# Mutating a nanobody against gamma-soluble NSF attachment protein

The target is gamma-soluble NSF attachment protein from flowering plants (Mesangiospermae).

Target sequence: MPDHQIAAMEPDPIAVGASSSPARASELYRECGRPQPASDALAKGASALEEKSPEEAIKMYDEACSVLEEDGKEQMAFDLYHAAAALYIKMVKYSDAGALFLRLGSAADKCNAINSQCKAYLSAIIIYLYTHDF

Starting nanobody, numbered sequentially rather than by an antibody scheme: EVQLVESGGGLVQPGGSLRLSCTTSTSLSWFSYMGWYRQAPGKQRELVASITSFGNPNYADSMKGRFTISRDNARNTVFLEMNNLTTEDTAVYYCNAGRGYFYPDDGIYWGQGTQVTVSS

Co-folded model of the target and the binder:
Amino acid sequence: MPDHQIAAMEPDPIAVGASSSPARASELYRECGRPQPASDALAKGASALEEKSPEEAIKMYDEACSVLEEDGKEQMAFDLYHAAAALYIKMVKYSDAGALFLRLGSAADKCNAINSQCKAYLSAIIIYLYTHDF
Amino acid sequence: EVQLVESGGGLVQPGGSLRLSCTTSTSLSWFSYMGWYRQAPGKQRELVASITSFGNPNYADSMKGRFTISRDNARNTVFLEMNNLTTEDTAVYYCNAGRGYFYPDDGIYWGQGTQVTVSS
């Protein structure tokens, strides 16, 4: 029985290491020319840090987006923008969340992702109105 | 106001070593990355090395193996260790720092530069 599909499911040694050091795993993936797994490792690390170290989680989401953008895959980063913005809102950092939605809107515009662009700019406007009505 | 101050430049002979320092007026944790660029006379400014807040370095291909970037969070300082220097490394070296990809226009800061001269 051929194991072609089973071989594709074998554990990735770098992915196993990512559970203990997401930044290290991302570095190794990038050195091997694998930017999407590098970004995925950073995103998983960021999610794990959200409650303990939210500021570090934001920076890890930021790096994950940067890795994807450098590879020309900005649309794949949109969910990471949303995760980071949601975390800023939980941190009561509304100004930073608004800026991030503006950034997402610009990235979506560059990609001709009109629905994502409109939602991002609307979210930024809502945050702006909320913070200035106080 | 965020300020970056470079130091450690100077004159060195070919084959020599030099360590540059960049000290920030804020905690390094405020930035998502810091790095070093250089600009030789008549050339465009080019990346030498960068390092994320998580210690993940990135080097320009021509610098790999000779240069090492590192950070010391307690001293708000990023270092560039330069080894086996050649005359082609002569340039003004600039420290930069950014709040990150999420803040491309409003969060990039530059130091004034420090001269490195490699000559016999």
């Amino acid at each position: 029985m051929p194991d072609h599909q089973i071989a594709a499911m074998e554990p990735d040694p770098i992915a196993v290491g990512a559970s203990s050091s997401p930044a290290r795993a991302s570095e190794l993936y990038r050195e091997c020319g694998r930017p999407q797994p590098a970004s995925d490792a950073l995103a998983k690390g960021a999610s794990a840090l959200e409650e303990k170290s939210p500021e570090e989680a934001i920076k890890m989401y930021d790096e994950a987006c940067s890795v994807l953008e450098e590879d020309g895959k900005e649309q794949m980063a949109f969910d990471l923008y949303h995760a980071a913005a949601a975390l800023y809102i939980k941190m009561v950092k509304y100004s930073d969340a608004g800026a991030l939605f503006l950034r997402l809107g610009s990235a979506a515009d560059k990609c001709n992702a009109i629905n994502s662009q409109c939602k991002a700019y609307l979210s930024a406007i809502i945050i702006y109105l909320y913070t200035h009505d106080f | 106001e965020v300020q970056l101050v470079e130091s450690g430049g100077g004159l060195v002979q070919p084959g020599g070593s030099l360590r540059l320092s960049c000290t920030t007026s804020t905690s390094l944790s405020w930035f998502s990355y810091m790095g070093w660029y250089r600009q030789a006379p008549g050339k465009q400014r080019e990346l030498v090395a960068s390092i994320t807040s998580f210690g993940n370095p990135n080097y320009a291909d021509s610098m790999k193996g000779r240069f090492t970037i590192s950070r010391d969070n307690a001293r708000n300082t990023v270092f560039l260790e330069m080894n086996n220097l050649t005359t082609e490394d002569t340039a003004v070296y600039y420290c930069n720092a950014g709040r990150g990809y999420f803040y491309p226009d409003d969060g990039i800061y530059w130091g004034q530069g420090t001269q490195v001269t490699v000559s016999s």

All structures and binding effects here are computed predictions that experiments would need to confirm.

## Design 1: S53F, N56L and Y101W

In the binder's CDR2 loop, S53 grazes target K59, while N56 rests against target E27 and hydrogen-bonds to E63. In CDR3, Y101 lies against target C65, S66, E69, Y81 and R103.

The binder bearing these three mutations is predicted to stick less well than the starting nanobody, which remains the current lead. No reliable binding arrangement emerges, so contacts cannot show which substitution is responsible.

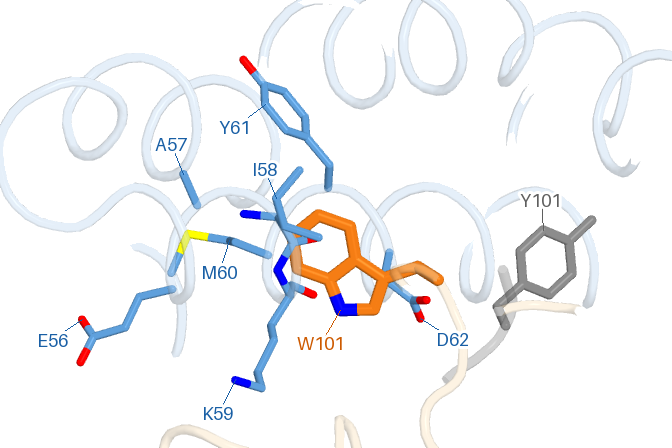
Y101W overlaid on the earlier pose near target K59, Y61 and D62, with the old side chain gray, the new one orange and target residues blue. These views use one predicted model apiece and draw its polar contacts as dashes; the text counts only contacts that most of the models share.

## Design 2: Y101D

Binder Y101 now changes alone. Its hydroxyl hydrogen-bonds to target Y81, and its backbone to target D62 and R103.

With Y101D, modelled binding is weaker than the current lead's, and the mutation is dropped. The binder finds no convincing position. Aspartate probably suffers both from losing the ring and from bringing negative charge near target D62 and E69.

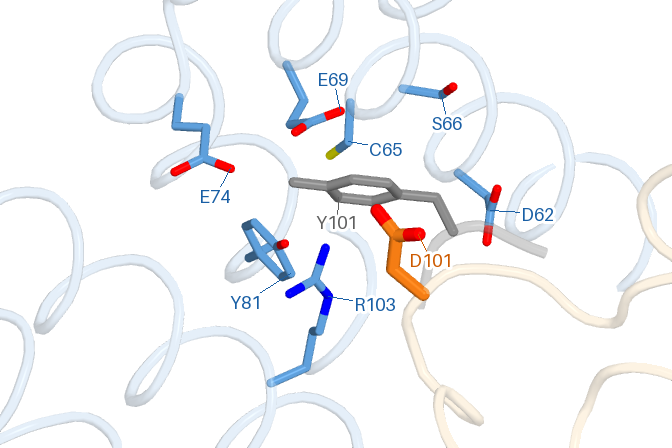
Y101D overlaid on the earlier pose among target D62, E69 and Y81.

## Design 3: P57T and Y101R

The same tyrosine becomes arginine, while CDR2's P57, which leans on target E27, becomes threonine. The pair is predicted to help binding greatly, and this design becomes the current lead.

Binder R101 forms salt bridges with target D62 and E69, hydrogen-bonds to S66 and still lies against C65 and Y81. Binder T57 only brushes target R30. Arginine's long, positively charged side chain plausibly suits this acidic patch, though neither mutation is tested alone.

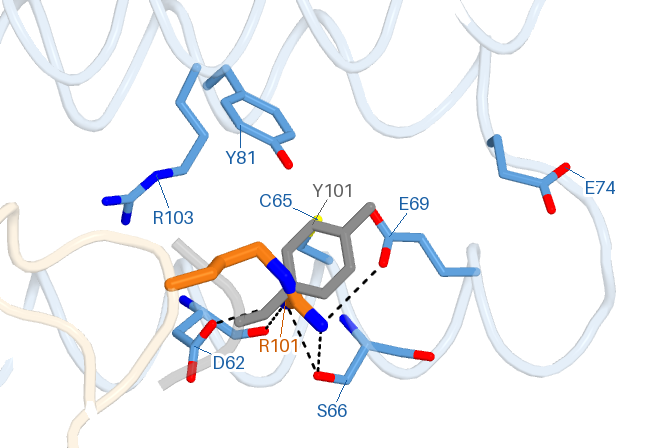
Y101R with target D62, C65, S66, E69 and Y81.

## Design 4: G100F

CDR3's G100 makes only glancing contact with target D62 and R103. The binder bearing G100F is expected to hold on far worse than the current lead.

There is no dependable complex to inspect. The loop may need glycine's small size or backbone flexibility to seat the neighbouring R101 and F102.

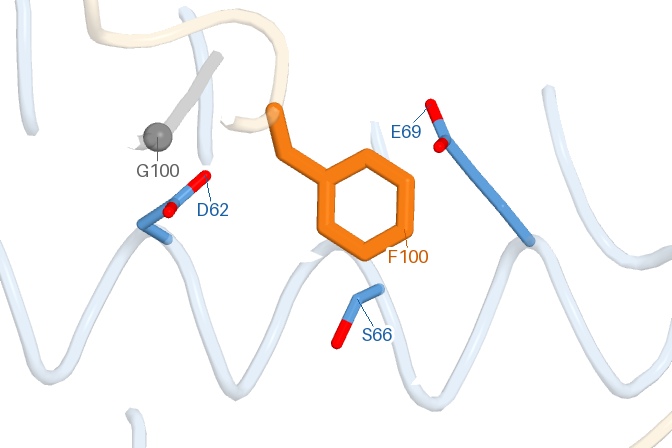
G100F near target D62, S66 and E69.

## Design 5: F54H, R101H and F102W

CDR2's F54 rests on target K59, M60 and E63, and binder R101 bridges target D62 and E69. Binder F102 nestles in a largely hydrophobic patch that includes target Y61, L80, Y81, A84 and L100.

With all three replaced, computed binding falls far below the current lead's. The binder's placement is uncertain. Histidine is mostly uncharged and tryptophan may be too bulky for the patch, but these effects cannot be separated.

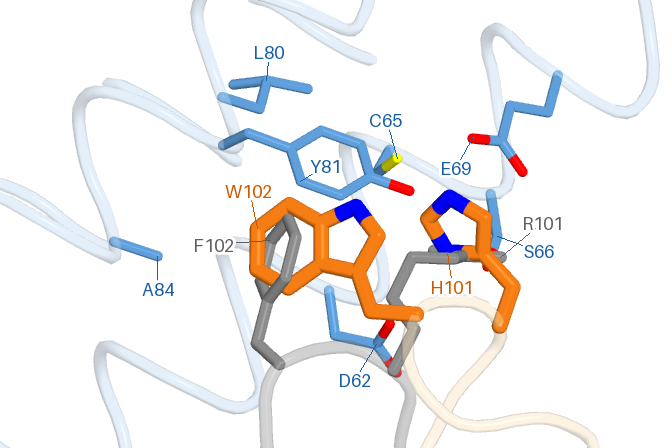
F102W and R101H overlaid on the earlier pose beside target D62, E69, Y81 and A84.

## Design 6: G100F and Y103S

Binder G100, at the fringe of target D62 and R103, again becomes phenylalanine. Serine replaces binder Y103, whose side chain hydrogen-bonds to target E55 and lies against I58 and K59.

The prediction is that this pair badly hurts binding relative to the current lead. No credible complex appears. G100F is very damaging alone, so this says little about Y103S.

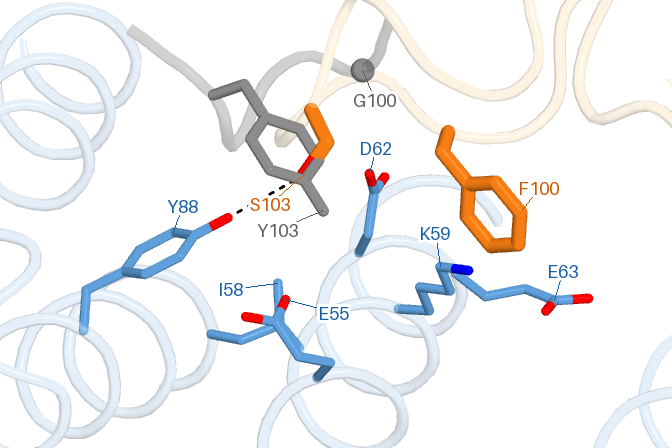
Y103S and G100F with target E55, I58, K59 and D62.

## Design 7: T52R

CDR2's T52 touches and hydrogen-bonds to target E63. The binder bearing T52R is predicted to stick better than the current lead, and takes its place.

Binder R52 stays against target E63, adds a salt bridge to D62 and hydrogen-bonds to S66. The backbone of binder residues 53 to 55 also gains hydrogen bonds to target E63, although a few contacts elsewhere disappear. The likely benefit is a second positive charge with enough reach to engage this acidic helix.

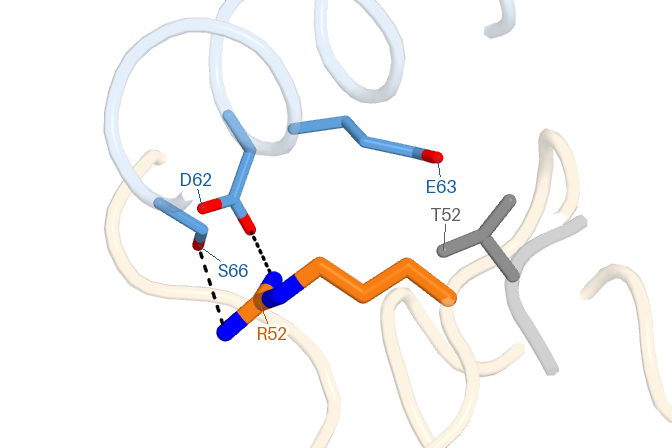
T52R with target D62, E63 and S66.

## Design 8: F54L and R101D

Binder F54 covers target E56, K59, M60 and E63, while binder R101 pairs with target D62 and E69. With F54L and R101D, the modelled binder grips far less tightly than the current lead.

It has no well-defined position on the target. Charge reversal at 101 is the natural suspect, given Y101D, but F54L may contribute.

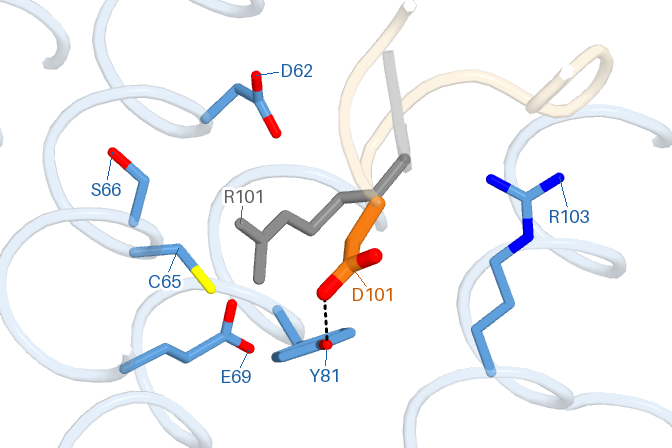
R101D among target D62, S66, E69 and Y81.

## Design 9: S29T, S32N and Y103V

In CDR1, the S29 backbone hydrogen-bonds to target K59, and S32 to target D62. The side chain of binder Y103 meets target E55, I58 and K59. Together, these mutations seem to matter little for predicted binding, so the current lead stays.

Binder T29 and N32 preserve those hydrogen bonds, and N32 adds packing against target K59 and D62. Binder V103 keeps only a backbone hydrogen bond to target R103. The tyrosine ring may be dispensable, or the other changes may offset its loss.

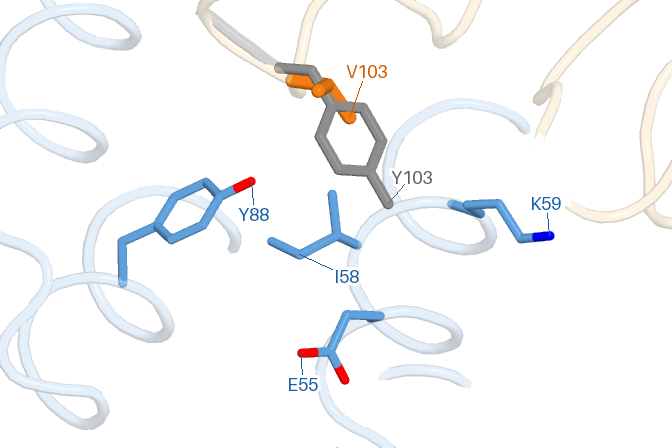
Y103V with target E55, I58, K59 and Y88.

## Design 10: F54M, R101D and P104H

Binder F54 sits over the target helix around M60, binder R101 bridges target D62 and E69, and CDR3's P104 rests on target D96 and A99.

The binder bearing this trio is computed to attach far worse than the current lead. No trustworthy arrangement is found. Aspartate at 101 could again be repelled by the acidic patch, leaving the roles of the other mutations unresolved.

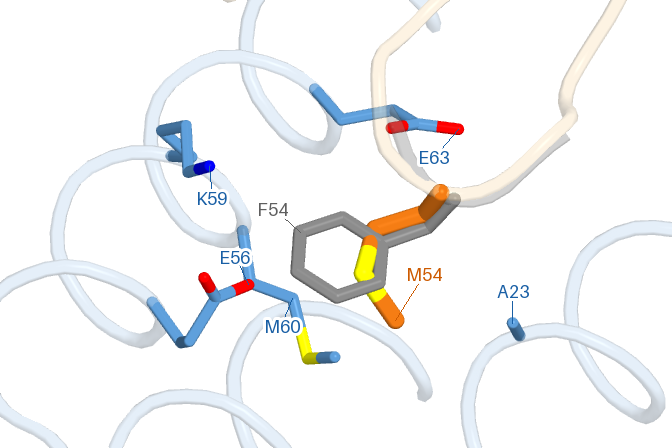
F54M overlaid on the earlier pose near target E56, K59, M60 and E63.

## Design 11: N56R

Binder N56 now touches target R30 and E63, with a hydrogen bond to each. With N56R, predicted binding is about as tight as the current lead's, and the lead is unchanged.

Binder R56 makes salt bridges to target E63 and E70 and a hydrogen bond to S66. However, it sits near the positive target R30, and binder residues 53 to 55 lose their backbone bonds to target E63. The gains and costs may cancel.

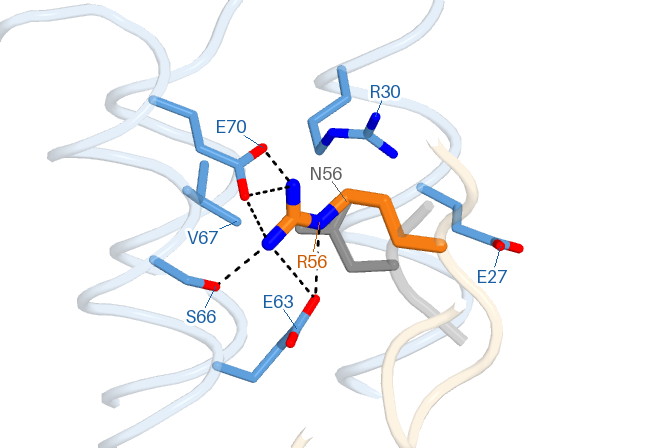
N56R with target R30, E63, S66 and E70.

## Design 12: N56R, G98D and D105G

Binder N56, beside target R30 and E63, again becomes arginine. CDR3's G98 and D105, neither in steady contact with the target, change too. The combination is expected to help binding, and all three mutations enter the current lead.

Binder R56 repeats its contacts from design 11, D98 has no lasting target contact, and the G105 backbone hydrogen-bonds to target R103. Since N56R alone makes little difference, the gain probably involves one or both CDR3 mutations. Glycine might let the loop settle closer, but its effect is not isolated.

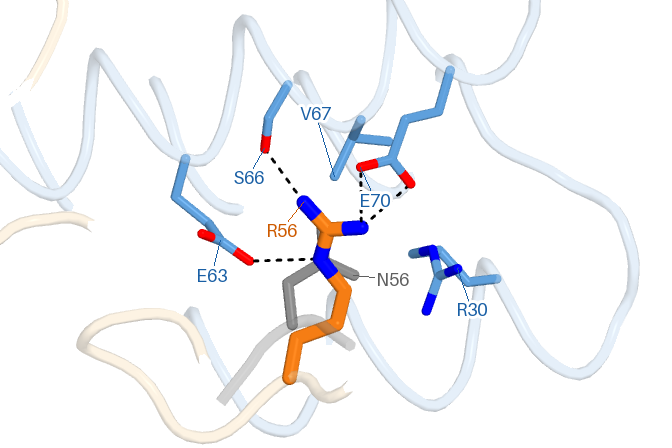
N56R beside target R30, E63, V67 and E70.

## Design 13: Y103L and G105R

Binder Y103 and G105 both hydrogen-bond to target R103 through their backbones. The binder bearing Y103L and G105R is predicted to stick worse than the current lead.

Binder L103 lies against target I58 and K59, while binder R105 only skims target R103. Binder positions 103 to 105 all lose their backbone bonds to that arginine. Added bulk or positive charge at 105 may displace the loop, though Y103L could share the blame.

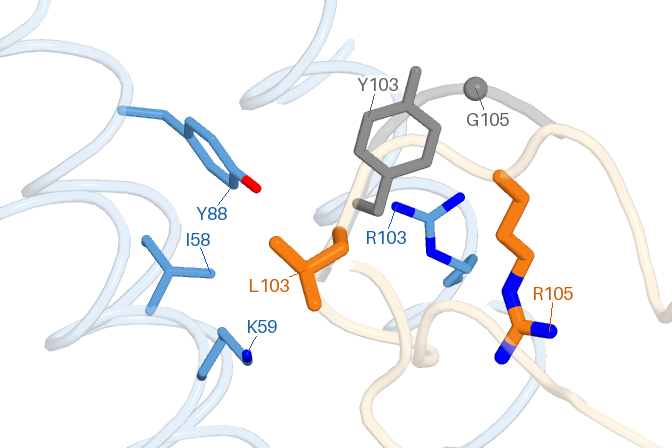
Y103L and G105R with target I58, K59, Y88 and R103.

## Design 14: F31S, R101T and F102Y

CDR1's F31 lightly touches target K59. Binder R101 holds its salt bridges to target D62 and E69, and binder F102 sits among target Y61, Y81, A84 and L100.

With these mutations, computed binding is far weaker than the current lead's. The binder cannot be placed reliably. Removing the charge at 101 and pushing a hydroxyl into a hydrophobic patch are both plausible causes.

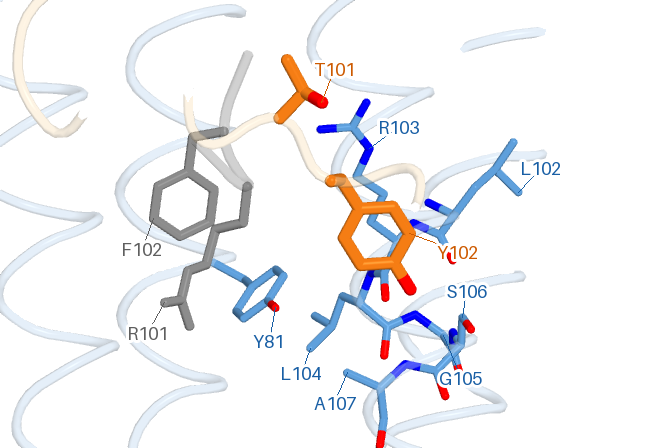
F102Y and R101T overlaid on the earlier pose near target Y81, L102 and R103.

## Design 15: P104Q

Binder P104 leans on target D96, and its backbone hydrogen-bonds to target R103. In the prediction, P104Q seems to hurt binding, so the current lead stands.

Binder Q104 hydrogen-bonds to target S95 and D96 and touches A99, but the backbone bonds from binder positions 104 and 105 to target R103 vanish. Proline's rigidity probably maintains a loop shape worth more than the new side-chain bonds.

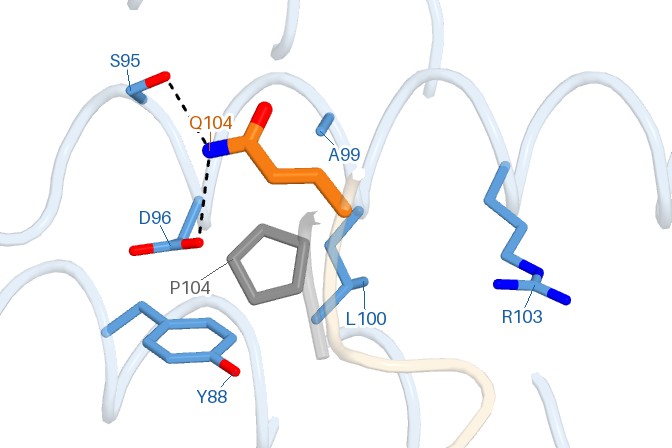
P104Q with target S95, D96, A99 and R103.

## The resulting nanobody

Design 12 is the best overall, carrying T52R, N56R, P57T, G98D, Y101R and D105G. Its interface is modelled with confidence, and it is predicted to bind far better than the starting nanobody.

Final sequence: EVQLVESGGGLVQPGGSLRLSCTTSTSLSWFSYMGWYRQAPGKQRELVASIRSFGRTNYADSMKGRFTISRDNARNTVFLEMNNLTTEDTAVYYCNADRGRFYPGDGIYWGQGTQVTVSS

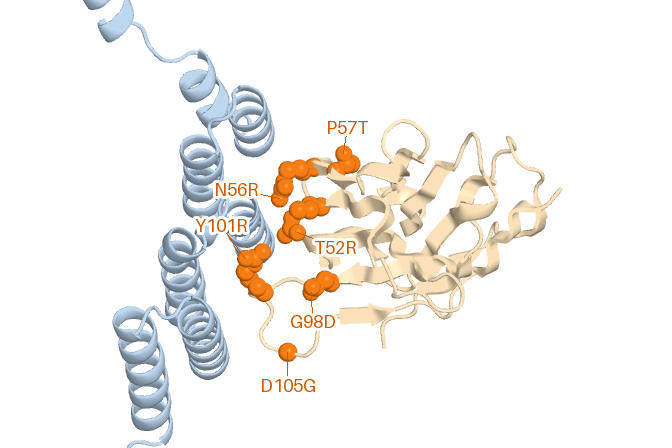
The whole final complex, with the target pale blue, the binder pale orange and side chains that differ from the start as orange spheres.

## What this target wants from a binder

The predictions favor long, positive side chains facing the target's acidic D62, E63 and E69. Arginine at binder position 52 helps on its own, and arginine at 101 is part of the largest gain. Another at 56, close to target R30, brings no clear benefit alone.

The favored designs keep binder F54 against target K59 and M60, and binder F102 in the patch around target Y61, Y81, A84 and L100, though neither is mutated alone. They also keep glycine at 100 and proline at 104, and the best pairs these with glycine at 105, in a loop whose backbone engages target R103.

The models argue against negative charge at binder position 101, bulk at 100 and changes that pull the CDR3 backbone away from target R103.